Nanobody substitutions against a Chloroflexota MoaD/ThiS family protein

The target was a Chloroflexota protein of the MoaD/ThiS family of small sulfur carriers, and the chain used may be one domain of it. The site ran across strand residues (including Glu6, Tyr8, Met63, Asn65, Phe71, Ile87 and Pro88), a helix bearing Gln10, Arg12 and Ile13, and the C-terminal tail around Gln90.

Target sequence: MKVSVEFYGQSRIISGTASIDLEIFEEPEISSNVLCRYLVEKLPALLDTVISCDTDMVLPSYMCNLNGYSFVGQNFKVSNGDTVLVIPSQSGG

Starting nanobody: EVQLVESGGGTVQPGGSLRLSCEVSGTTIDNKIVGWDRQAPGKQRELVATILDDGRLLYADSVKGRFAISRDKDKNTVYLEMNNLKPEDTAVYYCDVEYEDPDTGGLEYSWGQGTQVTVSS

Predicted complex (target, then binder):
């Protein structure tokens, strides 16, 4: 399946890119934890700066938005053709 | 120095409308991430609406279809139109902007003092 991840705010600087396209040869759906593991593998700078090594979820200073339509929690599913937006969050304080 | 001044809050009945304004100085809002957050008493601060640096508008599910974020680049001002207000919308509303921190060179957010919105039956 194909998934796009877009980085906003500080995560764009940390990752060194505005977006990354992932091609994942698995079931048509994966968990957010699996997505985060792929992201850290491709972009190691994200570890413990954007994505927690303890939870495989984005840190509290970020939120995820699915396809520009829905803000999702810490656990969500990602399907073929989805775009995940990583957005800075003011609640990180 | 980046400064944000929110205004337009007040007390309204359920179903009412308000328009919030946020005047930004010290940075331009052109091609920046701008938005509105809110914090209700005893609750965590939450994102309400944002304009991404590519112009895309994002809304919290709880306000989608009722609130509209916009900006006026000439006035360096961010707006939030709030319609069909509900008691659960009662909060202090904060405007925010992304800017480059001169100390770190990284992107940082700043927010103002907030404006109170109260929706009471």
């Amino acid at each position: 399946m194909k998934v796009s991840v877009e980085f906003y705010g500080q995560s764009r600087i940390i990752s060194g890119t505005a977006s990354i396209d992932l091609e994942i040869f698995e079931e048509p759906e994966i968990s957010s934890n699996v997505l985060c593991r792929y992201l850290v593998e491709k972009l190691p700078a994200l570890l413990d700066t954007v994505i927690s090594c303890d939870t495989d979820m984005v840190l509290p200073s970020y939120m995820c938005n699915l396809n520009g339509y829905s803000f999702v929690g810490q656990n969500f599913k990602v399907s073929n053709g989805d775009t995940v937006l990583v957005i800075p969050s003011q609640s990180g304080g | 120095e980046v400064q944000l001044v929110e205004s337009g809050g007040g007390t309204v009945q359920p179903g009412g409308s308000l328009r919030l304004s946020c005047e930004v100085s010290g940075t331009t809002i052109d091609n920046k991430i701008v938005g509105w957050d809110r914090q209700a008493p005893g609750k965590q601060r939450e994102l309400v609406a944002t304009i991404l640096d590519d112009g895309r508008l994002l809304y919290a599910d709880s306000v989608k279809g009722r609130f509209a974020i916009s900006r006026d680049k000439d006035k360096n001002t961010v707006y939030l139109e709030m319609n069909n207000l509900k008691p659960e919308d009662t909060a202090v509303y904060y405007c925010d902007v992304e800017y480059e921190d001169p100390d770190t060179g990284g992107l940082e957010y700043s927010w103002g003092q907030g404006t109170q919105v109260t929706v009471s039956s």

Every structure and binding effect here was computed, and none was measured. Numbering is sequential along each chain and follows no antibody scheme. All substitutions were in the nanobody, and each trial was built on and compared with the best design so far, called the template.

1. D96E and G106R both changed CDR3, where Asp96 lay against the target's Gln90 and Gly106 grazed its Gln10. The predicted outlook for binding was positive, and the pair entered the template. Arg106 now rested on Gln10, while Glu96 made only a glancing contact with Gln90. A side chain in place of glycine may have added useful surface, but neither substitution was tested alone on this design.

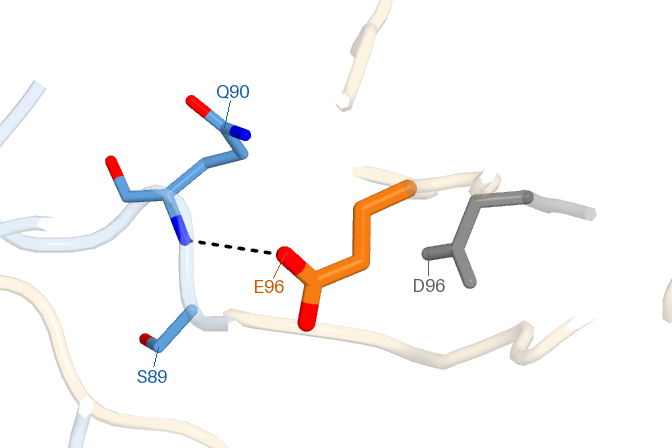
D96E near target Ser89 and Gln90, with the old side chain gray, the new one orange and target residues blue. Dashes in these pictures mark polar contacts in a single prediction; a bond that most other predictions lack is treated as absent in the text.

2. L58S and E96W replaced CDR2's Leu58, which sat on the target's Asn65, Gly68 and Phe71, and Glu96, at the edge of its Gln90. In silico, affinity declined steeply relative to the template. The variant could not be placed reliably. Serine would leave the patch beside Phe71 poorly covered, and tryptophan might crowd the tail, so either could have been responsible.

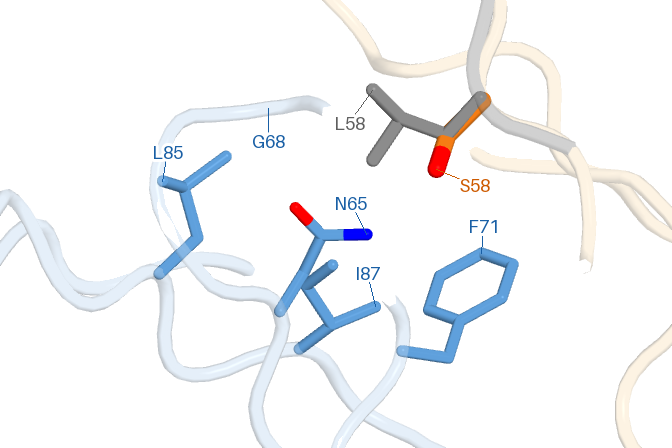
L58S, laid onto the earlier design's pose, with target Asn65, Gly68, Phe71, Leu85 and Ile87.

3. K32T shortened a CDR1 lysine that had no consistent contact with the target. On this prediction, binding would be essentially no different, and the template kept Lys32. Threonine also stayed clear of the target, which suggested that neither the length nor the charge of this side chain mattered much.

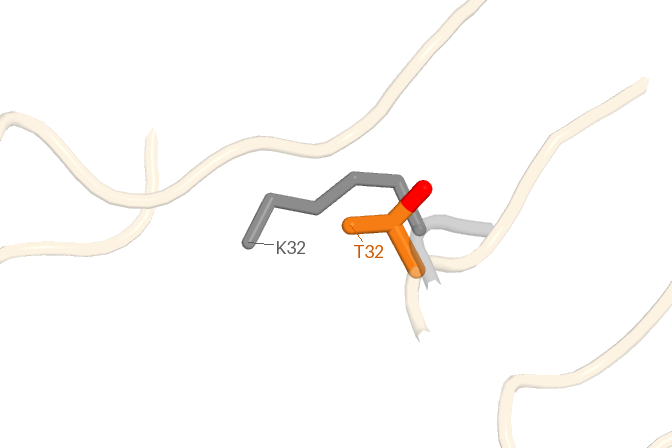
K32T, with no target residue close enough to be drawn.

4. R56W replaced the CDR2 arginine that formed a salt bridge with the target's Glu6. From what the model said, it likely diminished binding, and it was set aside. Trp56 lay on the target's Asn67, Gly68 and Leu85. The binder's Asp37 picked up Gln90 and its Asp54 picked up Tyr8, but Asp54 also came close to the like-charged Glu6, and Leu107 lost its packing against Gln10. The added surface apparently could not repay the exchange of an attractive charge pair for a repulsive one.

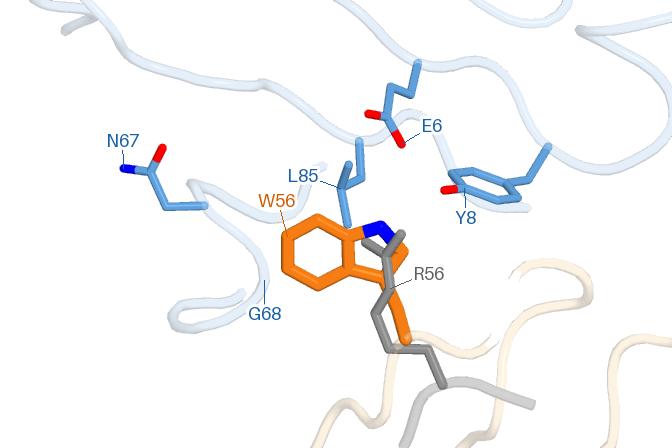
R56W with target Glu6, Tyr8, Asn67, Gly68 and Leu85.

5. R56M, L58V, R106T and Y109E were made together. Arg56 had paired with the target's Glu6, Leu58 had covered the Phe71 patch, Arg106 had leaned on Gln10, and CDR3's Tyr109 had lain across Pro88 and Gln90. With all four in place, predicted binding fell sharply, and the template stood. No dependable complex emerged. Losing the salt bridge while shrinking the nearby leucine was a plausible cause, though the effects could not be separated.

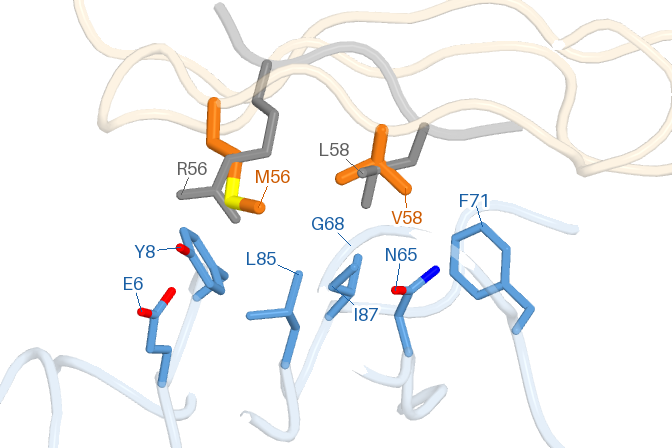
L58V and R56M with target Glu6, Tyr8, Asn65, Gly68, Phe71, Leu85 and Ile87.

6. R56V put a short, branched side chain in place of the arginine paired with the target's Glu6. The computed verdict was a severely impaired binder, so Arg56 stayed. The binding geometry was left uncertain. Like tryptophan, valine offered Glu6 no positive charge, and it probably also lacked the reach to find compensating surface, which would explain the heavier penalty.

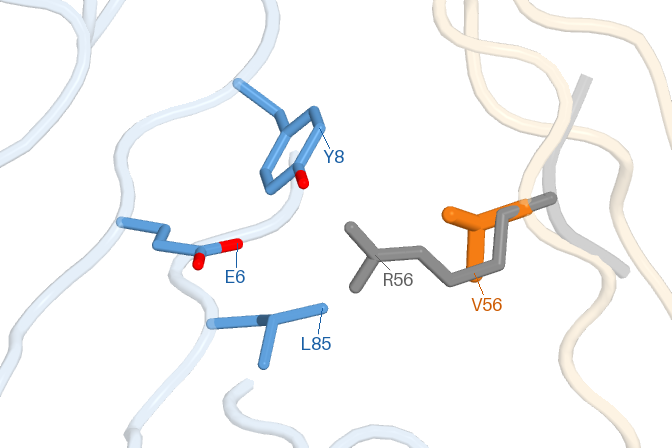
R56V with target Glu6, Tyr8 and Leu85.

7. D53N, L58A, R106K and Y109N altered CDR2's Asp53, the salt-bridge partner of the target's Arg12, along with the binder residues on the Phe71 patch, on Gln10 and on Pro88 and Gln90, respectively. The modelled outlook was strongly negative, and none was retained. No trustworthy pose was found. Asparagine removed the charge facing Arg12 and alanine removed most of the leucine's nonpolar surface, but no single substitution could be blamed.

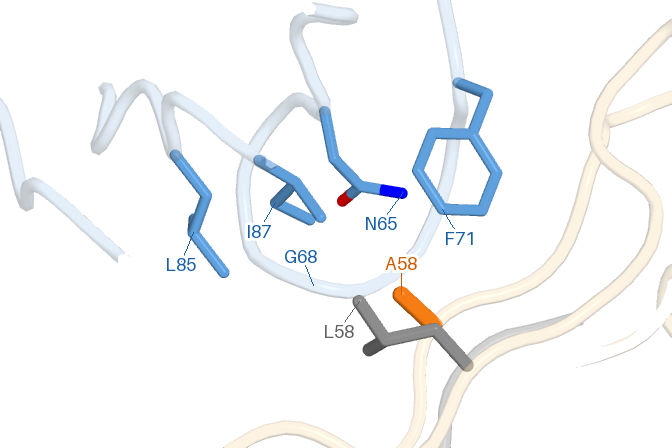
L58A with target Asn65, Gly68, Phe71, Leu85 and Ile87.

8. L58F enlarged the leucine seated among the target's Asn65, Gly68 and Phe71. In silico, affinity dropped far below the template's, and leucine was kept. The variant had no well-defined placement. Since phenylalanine is also hydrophobic, the likely problem was shape: a rigid, flat ring may not fit where a branched leucine did. Together with the smaller residues tried in combinations, this suggested a closely fitted spot.

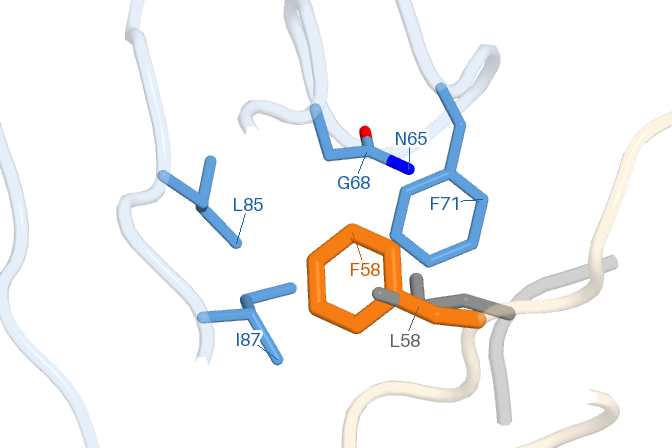
L58F with target Asn65, Gly68, Phe71, Leu85 and Ile87.

9. L107N changed a CDR3 leucine that lay against the target's Gly9, Gln10 and Ile13 and hydrogen-bonded to Gln10 through its backbone. On this prediction, binding would be weaker, and the template was unchanged. Asn107 kept the backbone bond and the packing on Gln10 but lost Gly9 and Ile13. The binder's Glu96 and Glu98 gained contact with Gln90 and Pro88, respectively, yet this seemed not to replace nonpolar cover at the helix.

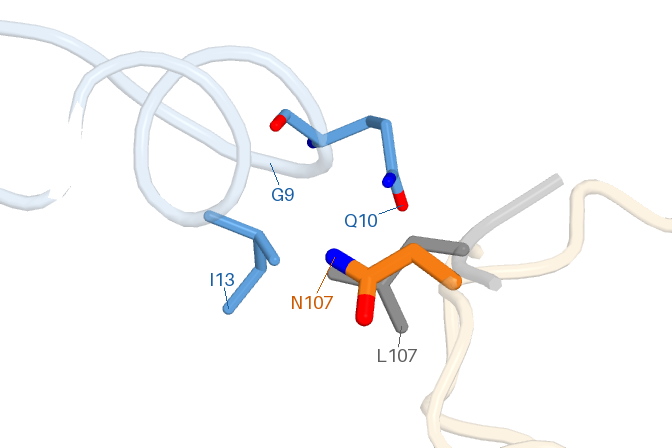
L107N with target Gly9, Gln10 and Ile13.

10. T50N, R56K, L58F and Y109N replaced CDR2's Thr50, which brushed the target's Phe71, plus Arg56 at Glu6, Leu58 on the Phe71 patch and Tyr109 on Pro88 and Gln90. The model indicated that binding was likely much diminished, and the set was dropped. Its orientation on the target was unresolved. L58F alone had been similarly costly, so the trial could not show whether lysine might serve in place of Arg56.

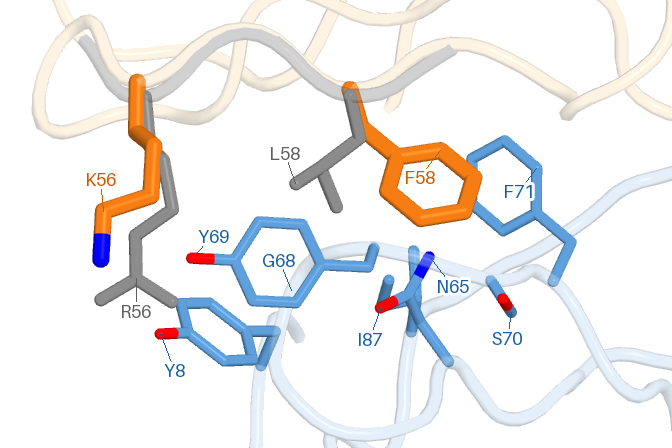
L58F and R56K, laid onto the earlier design's pose, with target Tyr8, Asn65, Gly68, Tyr69, Ser70, Phe71 and Ile87.

11. L52E and Y109H changed CDR2's Leu52, which rested on the target's Tyr8 and Ile87, and Tyr109, over its Pro88 and Gln90. With both in place, computed binding fell a long way, and neither was carried forward. There was no reliable complex to inspect. Burying a carboxylate against aromatic and aliphatic side chains is usually expensive, which made L52E a reasonable suspect, although histidine may have contributed.

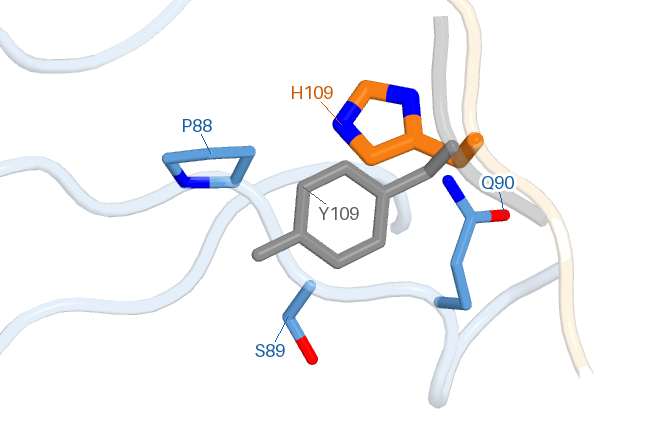
Y109H, laid onto the earlier design's pose, with target Pro88, Ser89 and Gln90.

12. T50V and Y109S replaced the threonine at the edge of the target's Phe71 and the tyrosine on its Pro88 and Gln90. The predicted verdict was a roughly equivalent binder, and the template stayed. Val50 still only skimmed Phe71. Ser109 hydrogen-bonded to Gln90, while the binder's Glu96 and Glu98 settled against Gln90 and Pro88. The aromatic ring thus appeared dispensable, perhaps because neighboring side chains could fill in.

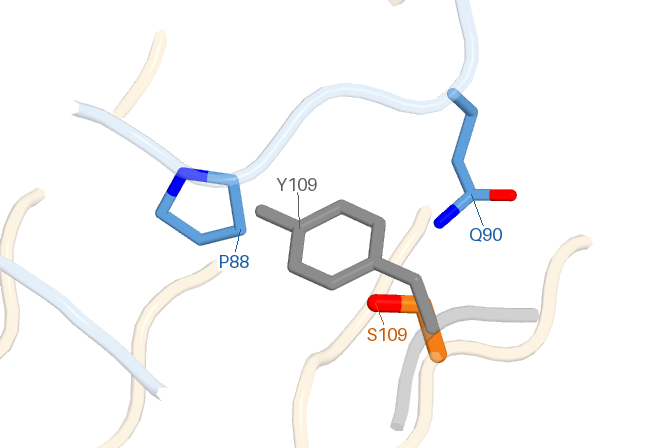
Y109S with target Pro88 and Gln90.

13. Y109M exchanged that same tyrosine, lying across the target's Pro88 and Gln90, for methionine. The computed outlook was strongly positive, and the variant became the template. Met109 kept Pro88 and gave up Gln90, so the contacts alone did not explain the gain. Possibly a flexible, nonpolar chain covered the proline, as serine could not, while leaving the tail more room than tyrosine had.

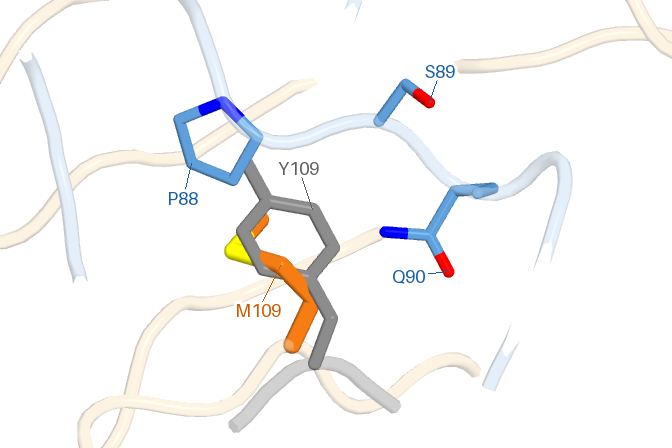
Y109M with target Pro88, Ser89 and Gln90.

14. I33F, D54W, E96D and L107Q spanned all three CDRs. Ile33 had lain on the target's Tyr8 and Pro88, Asp54 had grazed Tyr8, Glu96 had brushed Ser89 and Gln90, and Leu107 had covered Gly9, Gln10 and Ile13. In silico, affinity declined drastically, and the set was discarded. The model found no convincing arrangement. Two bulky aromatics might have crowded Tyr8, and glutamine may have shared asparagine's drawback at position 107, but none was isolated.

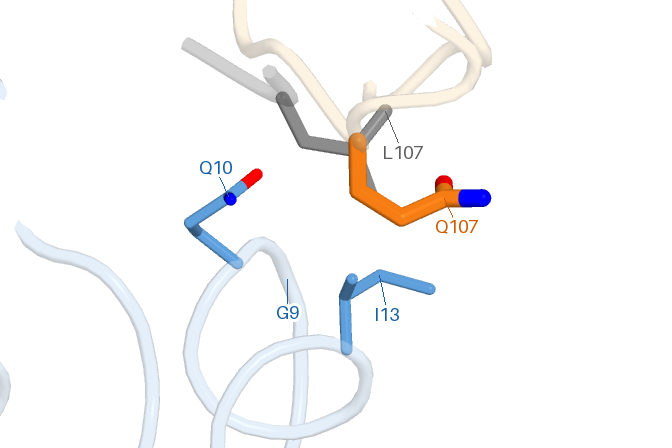
L107Q with target Gly9, Gln10 and Ile13.

15. R106T shortened the CDR3 arginine that leaned on the target's Gln10. On this prediction, binding would be about the same, so the template kept arginine. Thr106 still rested against Gln10, suggesting that this contact needed neither a positive charge nor a long side chain.

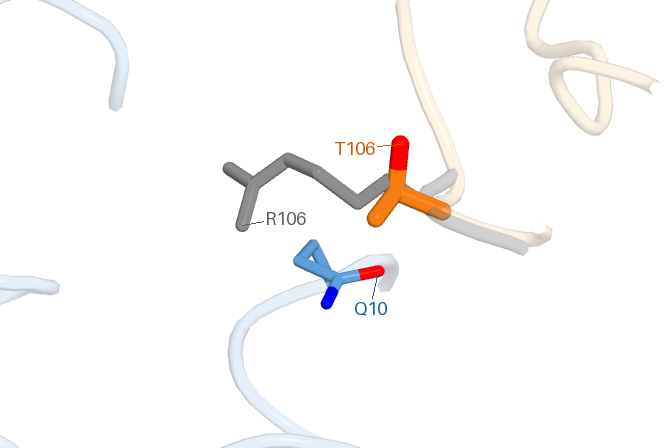
R106T with target Gln10.

16. L58V, E96D, R106T and M109E changed the binder residues on the target's Phe71 patch, beside Ser89 and Gln90, on Gln10 and on Pro88, respectively. By the model's account, they likely weakened binding greatly, and the template stood. The variant could not be positioned with confidence. R106T had been harmless alone, so suspicion fell on the other three, particularly the smaller residue at 58 and the charge facing Pro88.

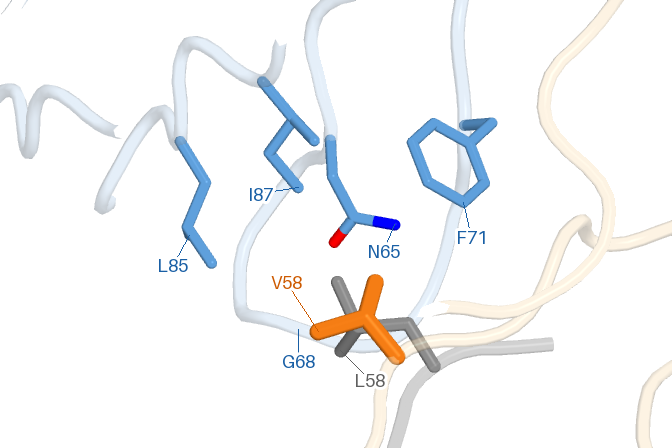
L58V with target Asn65, Gly68, Phe71, Leu85 and Ile87.

17. K32T, L57K, Y99W and R106T were combined. Lys32 in CDR1, Leu57 in CDR2 and Tyr99 in CDR3 had no persistent target contact, while Arg106 lay on Gln10. With these in place, predicted binding rose, and all four entered the template. The first three positions stayed off the target, and Thr106 only grazed Gln10. The gains appeared in the framework, where Asp37 and Arg45 hydrogen-bonded to the target's Ser91 and Gln90, and Leu47 met its Met63. K32T and R106T had each been neutral alone, so an indirect effect of L57K, Y99W or the combination seemed likely.

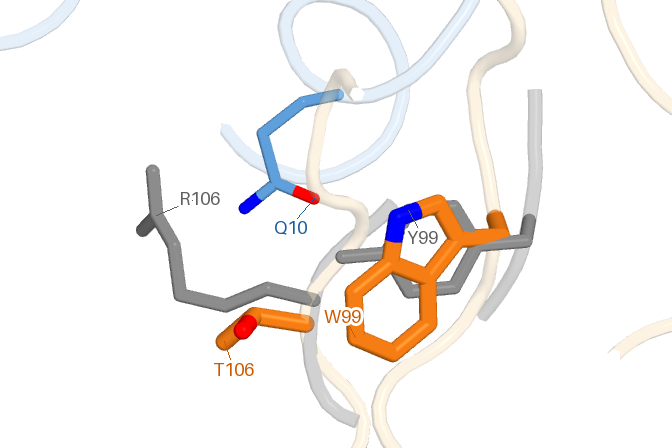
R106T and Y99W with target Gln10.

18. E98S truncated a CDR3 glutamate that lay against the target's Gly9 and Pro88 and hydrogen-bonded to the backbone of Gln10. The computed verdict was a badly impaired binder, and Glu98 was kept. Ser98 made no lasting contact, and the bond from the binder's Asp37 to the target's Ser91 also disappeared. Serine was presumably too short to reach the start of the helix, and the loss seemed to loosen the hold on the tail too.

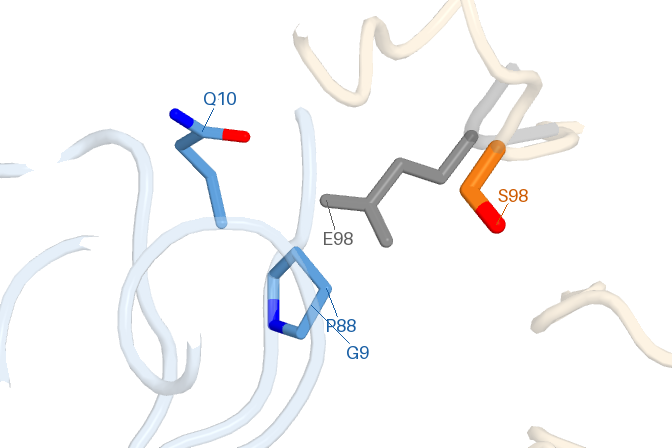
E98S with target Gly9, Gln10 and Pro88.

19. L52R put arginine in place of the CDR2 leucine on the target's Tyr8 and Ile87. The predicted outlook was strongly negative, and Leu52 remained. No credible binding mode was obtained. Glutamate here had also accompanied a large loss, albeit alongside Y109H, so this nonpolar surface probably disfavored charge of either sign.

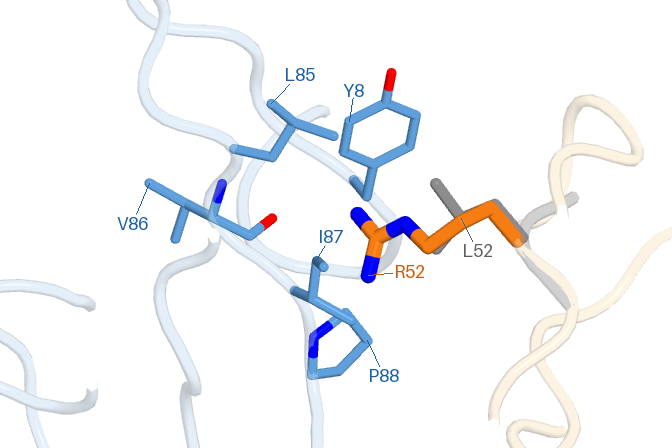
L52R, laid onto the earlier design's pose, with target Tyr8, Leu85, Val86, Ile87 and Pro88.

The best design overall came from trial 17 and differed from the start by K32T, L57K, D96E, Y99W, G106T and Y109M. It was predicted to bind far better than the starting nanobody, with a confidently modelled interface.

Final nanobody: EVQLVESGGGTVQPGGSLRLSCEVSGTTIDNTIVGWDRQAPGKQRELVATILDDGRKLYADSVKGRFAISRDKDKNTVYLEMNNLKPEDTAVYYCEVEWEDPDTGTLEMSWGQGTQVTVSS

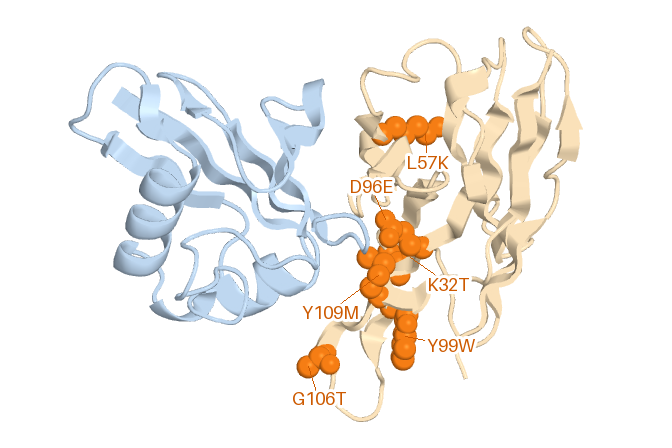
The whole final complex, with the target pale blue, the binder pale orange and side chains that differ from the start as orange spheres.

The predictions favored a binder that covered the target's strands with well-fitted aliphatic side chains: Leu52 on Tyr8 and Ile87, Leu58 among Asn65, Gly68 and Phe71, and Met109 on Pro88, supported by Ile33 and Leu47. At the helix they favored a nonpolar Leu107 against Ile13 and a Glu98 long enough to reach the backbone of Gln10. Arg56 supplied the positive charge for the target's Glu6, and Asp53 the negative charge for its Arg12, though Asp53 was never tested alone. The target's tail, from Ser89 to Ser91, was held by hydrogen bonds involving the binder's Asp37, Arg45, Glu96 and Trp111. Binder positions 32 and 106 tolerated change. The predictions argued against charge at 52, an aromatic ring and probably smaller residues at 58, loss of the positive charge at 56, a short side chain at 98 and a polar one at 107.